# Reading a minibinder's interface with holo-[acyl-carrier-protein] synthase

The surface covered here belongs to bacterial holo-[acyl-carrier-protein] synthase. It spans helices and neighbouring loops, where aromatic and aliphatic side chains lie among charged ones. A 65-residue minibinder was modelled against it, touching it through helices 1 and 3.

Target sequence: MEIFVGNDIIEVSRIANLIENVKFLHRVFSDAEIEYCEDKANKAQNYAARFAAKEAVFKALSSKLESNYSINWKDISIEKDDNGRPIIVLYNHSEIFDNYRFDVSLSHVSDYAVANVVMYSKN

Starting binder: DDDDDEDDDDDEEEALDIALDIRKEKVLHGLREEDIEEILSKYSPKLVKMIKEVMEEIFGDFFDQ

This is the structural model for those sequences.
Amino acid sequence: MEIFVGNDIIEVSRIANLIENVKFLHRVFSDAEIEYCEDKANKAQNYAARFAAKEAVFKALSSKLESNYSINWKDISIEKDDNGRPIIVLYNHSEIFDNYRFDVSLSHVSDYAVANVVMYSKN
Amino acid sequence: DDDDDEDDDDDEEEALDIALDIRKEKVLHGLREEDIEEILSKYSPKLVKMIKEVMEEIFGDFFDQ
Repeated sequence: MEIFVGNDIIEVSRIANLIENVKFLHRVFSDAEIEYCEDKANKAQNYAARFAAKEAVFKALSSKLESNYSINWKDISIEKDDNGRPIIVLYNHSEIFDNYRFDVSLSHVSDYAVANVVMYSKN
Repeated sequence: DDDDDEDDDDDEEEALDIALDIRKEKVLHGLREEDIEEILSKYSPKLVKMIKEVMEEIFGDFFDQ
């Protein structure tokens, strides 16, 4: 079994400024993520955690991807399972990703958001 | 209908898209500064300045400078 890790930390204030830009929102976040975050009083923190999670996914993938894999910021969607836990949903991705699972944990305080991602092979 | 050039007004949106794409490629493939400068060389100097400003705003010390 192969296991890969990525993490990221980001200042919430950077994201708070950027989410006022409609183009940024739609370039980076899925429709599901926007719908969820726009309903939250602390929406900047929720967006920041999801942005950090996408970066963490790229970091985890970087140890495995050596060429021509296609995945974009918006294609990595941090959503919720039936118990309200964060999960990673991948859209519009290469079949090679079907050989891996992703788990994610999010945390944020007023000023910072952190994401940790584990990518692991199914064998 | 519309034969006027609007490229200057769209440069901020394009700079954002390019900056995000370059960051993704840098992290995924370990792009070095010279690789990034080669990518940027196909854009106007005005657009390149905007892309670098966006990179610094979102990511901070993107180029280890």

All structures and binding outcomes below were computed, and none was measured. Substitutions always refer to the binder, and each variant was built on and compared with the running best, initially the starting binder.

## 1. L20→A/L28→I

Predicted affinity was much lower. Binder L20 had rested on target V28 and W73, and L28 on target F58 and L61. Alanine shortens the first side chain and isoleucine reshapes the second, but no reliable pose emerged to show which mattered.

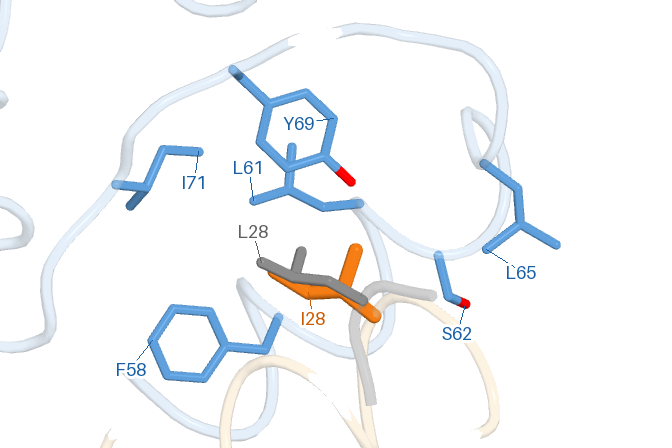
L28→I near target F58 and L61, with the old side chain gray, the new one orange and target residues blue. Dashes in these pictures mark polar contacts in a single prediction; the text counts only contacts that most of the models share.

## 2. R23→I/H29→D/E57→S

These substitutions were expected to hurt. Isoleucine kept R23's contact with target W73 but could not replace its salt bridge to target E55. D29 no longer leaned on target S67, and S57 traded a backbone hydrogen bond to target R14 for contact with target L18. Binder F59 also left target F51 and W73, so several losses may have contributed.

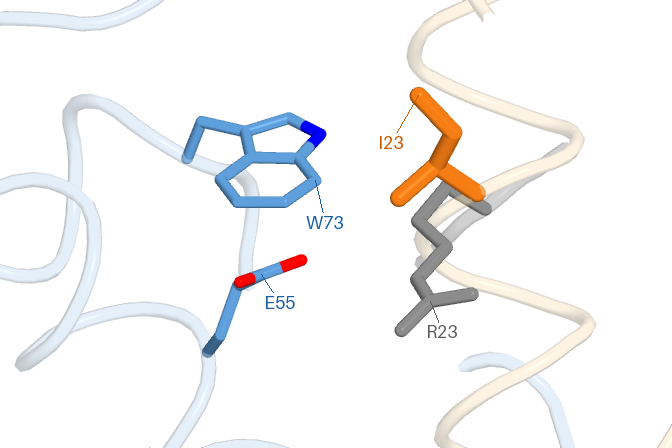
R23→I beside target E55 and W73.

## 3. L20→A/K24→Y/E57→S

A large reduction in affinity was expected, and the binder could not be placed with confidence. K24 had lain against target F58 while hydrogen-bonding to target N72 and the backbone of I71. A rigid tyrosine might struggle to do both, though L20 was also shortened again.

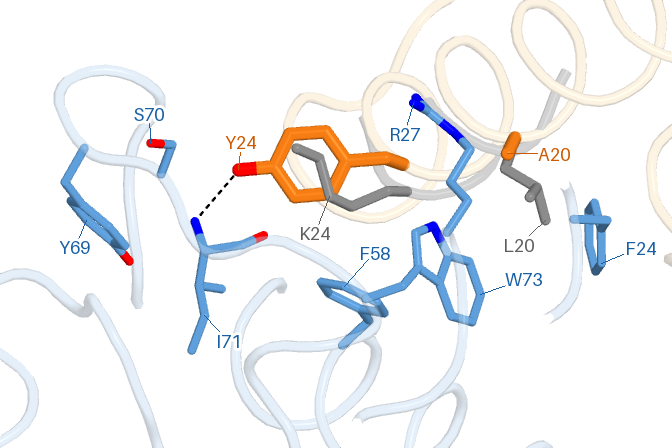
K24→Y and L20→A among target F24, F58, I71 and W73.

## 4. L28→N/E56→D/F59→Y

Predicted affinity fell sharply, with no dependable pose. Asparagine put a polar group where leucine had met target F58 and L61, while tyrosine added a hydroxyl to the ring facing target F51 and W73. Burying either could be costly. E56, which had a backbone hydrogen bond to target R14, was shortened too.

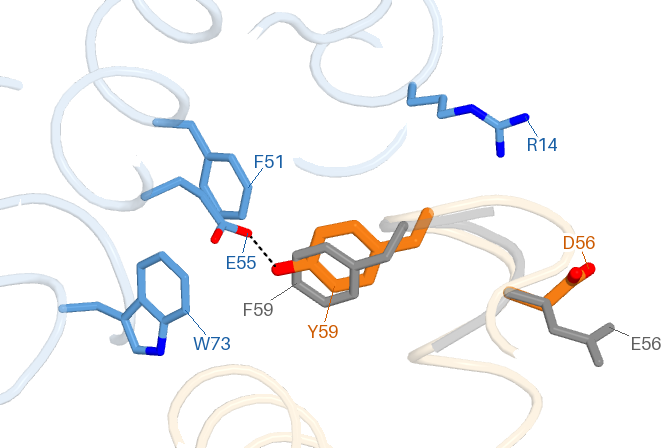
F59→Y and E56→D near target R14, F51 and W73.

## 5. E14→S/E56→K/F59→Q

This variant was expected to reduce affinity. Q59 kept none of phenylalanine's aromatic packing, and neighbouring I58 lost target L18. K56 only grazed target R14, whose charge it now shared, while position 14 stayed off the interface. Weaker anchoring of helix 3 is a plausible explanation.

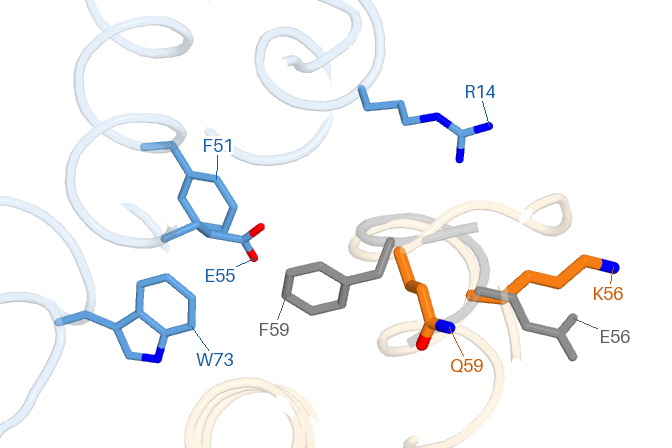
F59→Q and E56→K with target R14, F51 and W73.

## 6. L20→W/R23→S/K24→M

The trio was expected to hurt badly, and its pose was too uncertain to read. Tryptophan may crowd the space beside target V28 and W73. Serine cannot form R23's salt bridge, and methionine lacks lysine's hydrogen-bonding amine.

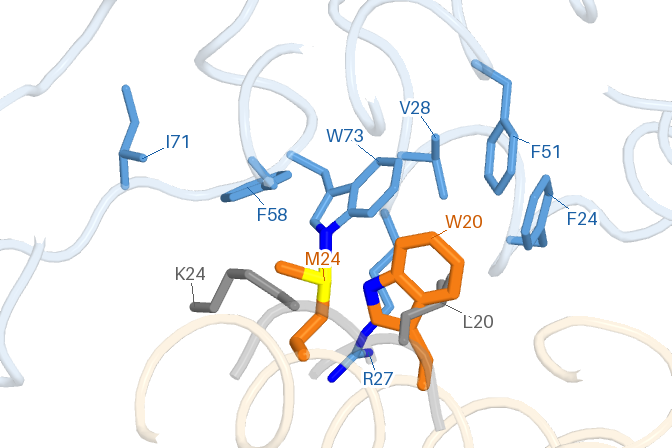
L20→W and K24→M amid target V28, F58, I71 and W73.

## 7. R23→K/L28→F/E57→Q

Predicted affinity was lower. Lysine preserved the salt bridge to target E55, F28 reached additional target residues in S62, S67 and N68, and binder D9 and E12 paired with target K23. However, Q57 lost the hydrogen bond to target R14, K24 lost its bond to target N72, and F59 left its aromatic partners. The new contacts apparently did not compensate.

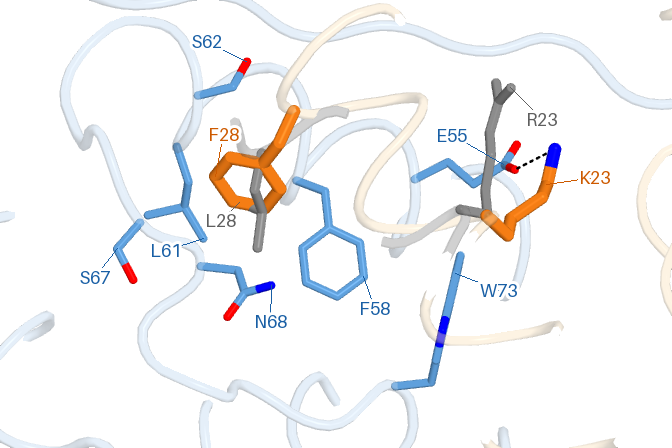
L28→F and R23→K alongside target E55, F58, L61 and W73.

## 8. L20→K/H29→L/F59→Y

These changes were expected to reduce affinity greatly, and no trustworthy complex was obtained. Lysine brought a charge to the nonpolar site at target V28 and W73, a likely penalty. Yet F59 also gained a hydroxyl, and H29, formerly against target S67, became nonpolar.

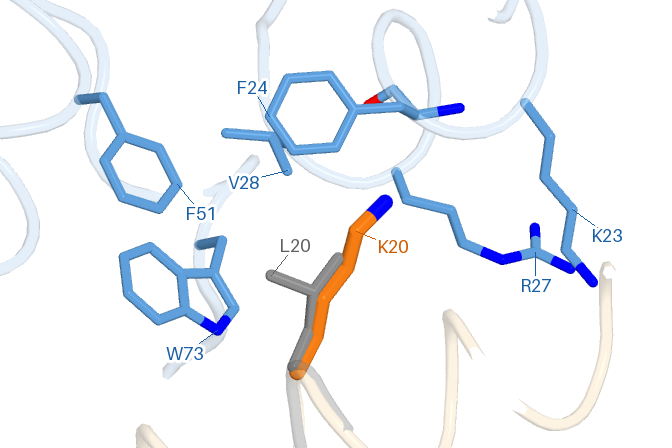
L20→K laid onto the earlier design's pose, near target F24, V28 and W73.

## 9. E13→R/E14→R/R23→E

The charge reversals were expected to hurt. R13 still touched target K23, and position 14 still had no steady partner. E23 stayed against target W73 but now placed a negative charge beside target E55. Turning a salt bridge into repulsion is the most direct explanation, although it was not tested alone.

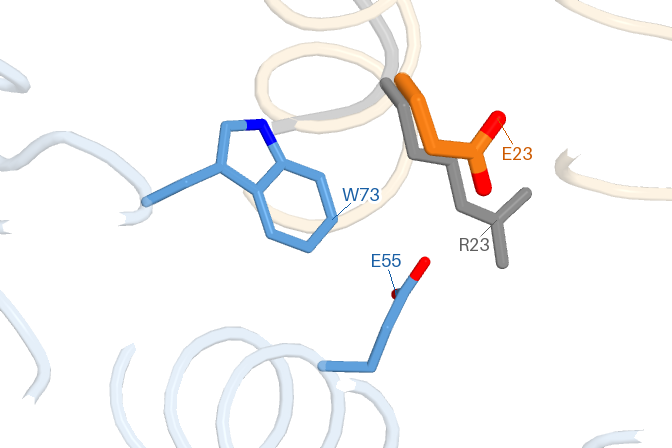
R23→E next to target E55 and W73.

## 10. L20→Q/K24→F/I58→T

Predicted affinity dropped steeply. Polar residues replaced both L20 and I58, the latter formerly nestled against target L18, F24 and F51. Phenylalanine also removed K24's hydrogen-bonding tip. Without a credible pose, these possible costs could not be separated.

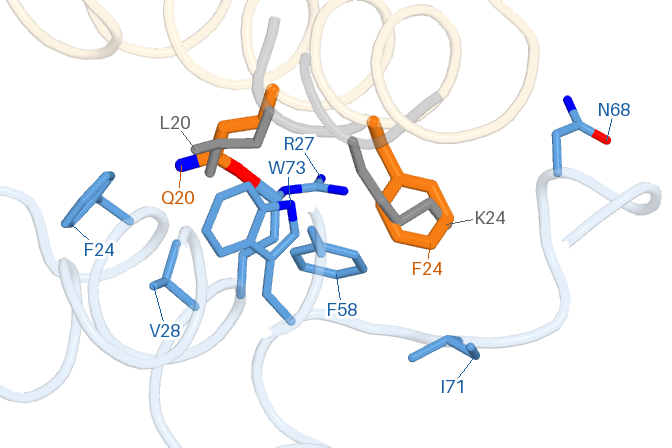
K24→F and L20→Q near target V28, F58, I71 and W73.

## 11. E13→Y/V27→N/L28→F

Lower affinity was predicted. Y13 remained against target K23, N27 kept valine's contacts with target F58 and K59 while hydrogen-bonding to target E55, and F28 added target L65. These contacts do not explain the decline, though shedding water from asparagine might cost more than its bond repays.

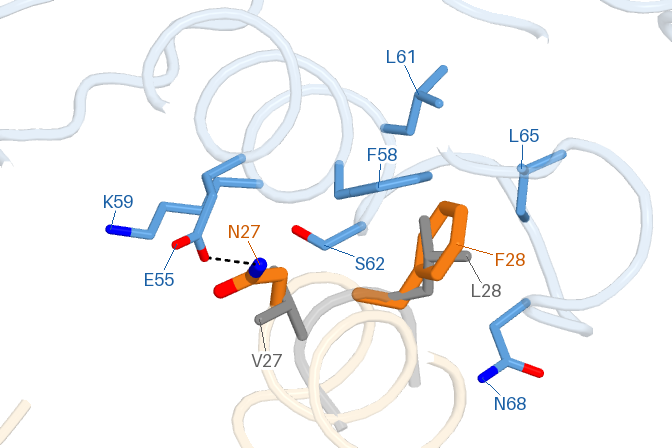
L28→F and V27→N facing target E55, F58, K59 and L65.

## 12. E13→G/V27→I

The pair was expected to enhance affinity and became the running best. Isoleucine, one carbon larger than valine, retained target F58 and K59 and also reached target E55. G13 only brushed the target, but adjacent E12 gained a hydrogen bond to target N21 and a salt bridge to target K23. Binder L28 picked up target Y69. Fuller packing, a local readjustment, or both may have helped.

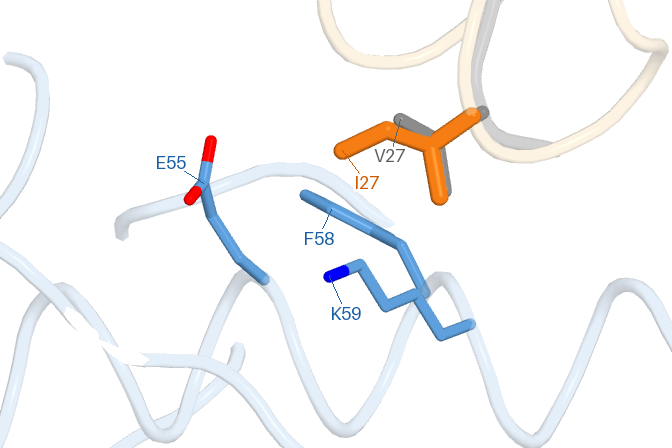
V27→I against target E55, F58 and K59.

## 13. L16→I/I22→L/D64→N

Predicted affinity was higher, and all three substitutions were carried forward into the new running best. I16 touched target K23, F24 and R27 just as leucine had, while positions 22 and 64 had no steady target partner before or after. The contacts leave this gain unexplained.

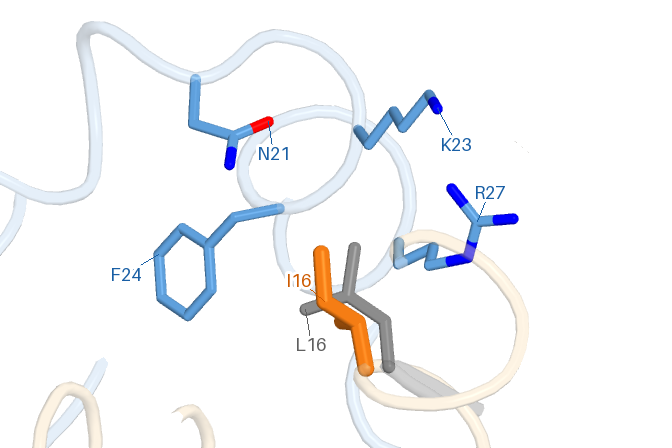
L16→I beside target K23, F24 and R27.

## 14. D21→E/L28→K/Q65→N

Little change in affinity was expected, so the running best stood. Lysine gave up leucine's contacts with target F58, L61, L65 and Y69 for target E66 and S67, perhaps because its flexible chain could find a polar setting. Elsewhere, binder K24 gained target W73, R23 approached the like-charged target K59, and E12 lost its salt bridge. Positions 21 and 65 remained off the interface.

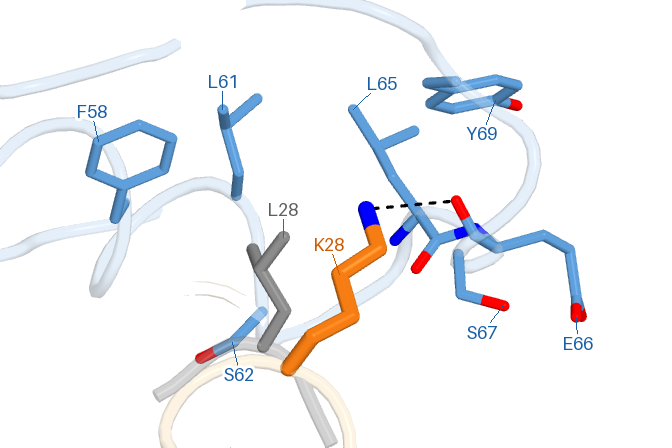
L28→K with target F58, L61, E66 and S67.

## 15. K24→P/G60→P

The prolines were expected to hurt substantially. P24 touched target F58 and W73 but lost the hydrogen bonds to target I71 and N72, and proline tends to bend a helix. Consistent with a shift, I16 left target K23 and R27, while L20 and D21 gained target R27. In the loop, P60 lost glycine's faint contact with target R14.

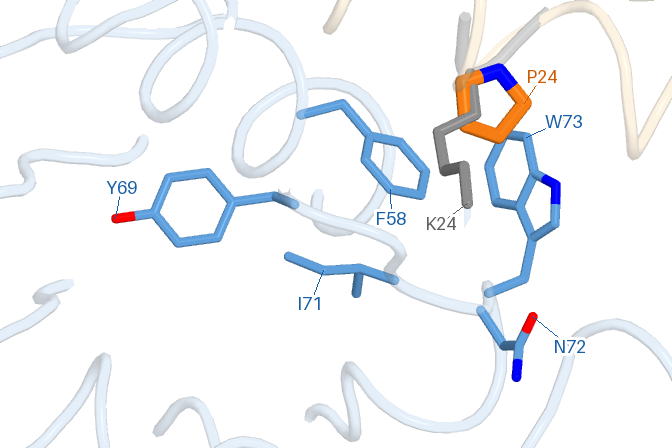
K24→P near target F58, I71, N72 and W73.

## 16. I18→L/L28→K/V54→A

Predicted affinity was essentially unchanged, and the running best was retained. This time K28 lay against target S67 and Y69 and hydrogen-bonded to the S67 backbone, possibly offsetting lost nonpolar packing. Binder K24 again gained target W73, and R23 again neared target K59. Positions 18 and 54 had no steady target contact.

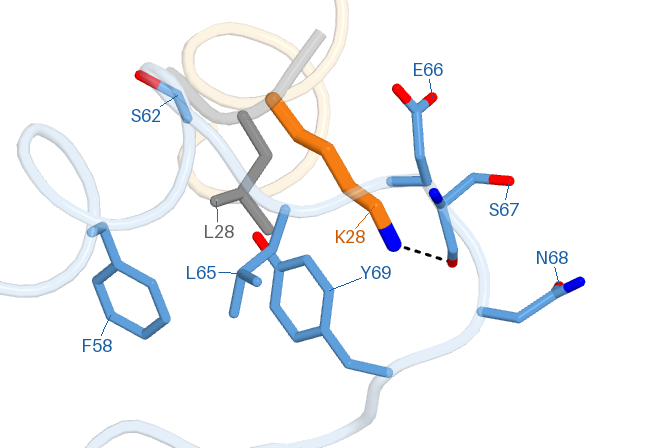
L28→K beside target S67, N68 and Y69.

## What this target wants from a binder

The overall best was variant 13, carrying E13→G/L16→I/I22→L/V27→I/D64→N. Its modelled interface was confident, and its predicted affinity was far higher than the starting binder's.

Final binder: DDDDDEDDDDDEGEAIDIALDLRKEKILHGLREEDIEEILSKYSPKLVKMIKEVMEEIFGDFFNQ

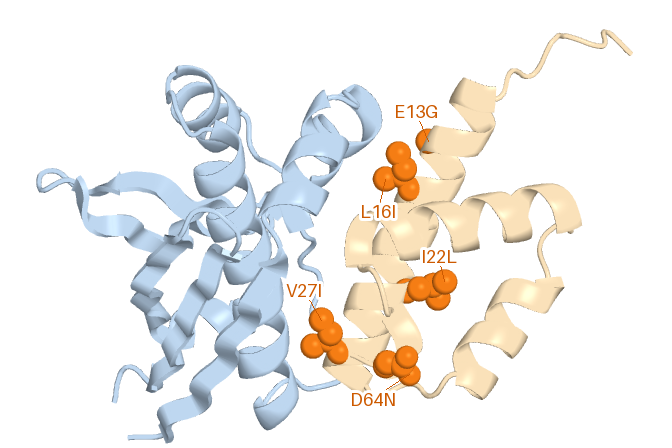
The final complex, with the target pale blue, the binder pale orange and side chains that differ from the start as orange spheres.

The predictions favor a nonpolar core: binder L20 against target V28 and W73, I58 against target L18, F24 and F51, and F59 against target F51 and W73. Aliphatic residues at binder positions 16 and 27 extend it. Position 28 appears more flexible, since variants with lysine there were predicted to match the leucine design.

Around that core, the predictions favor a positive residue at binder position 23 for target E55, and lysine at 24 for target I71 and N72. Acidic binder residues complement the basic patch, with D9 and E12 meeting target K23, and D17 meeting target R27.

Because substitutions always came in groups, individual verdicts remain inferences. On that footing, the predictions argue against replacing binder L20, making positions 58 or 59 polar, putting an acid opposite target E55, or introducing proline into helix 1.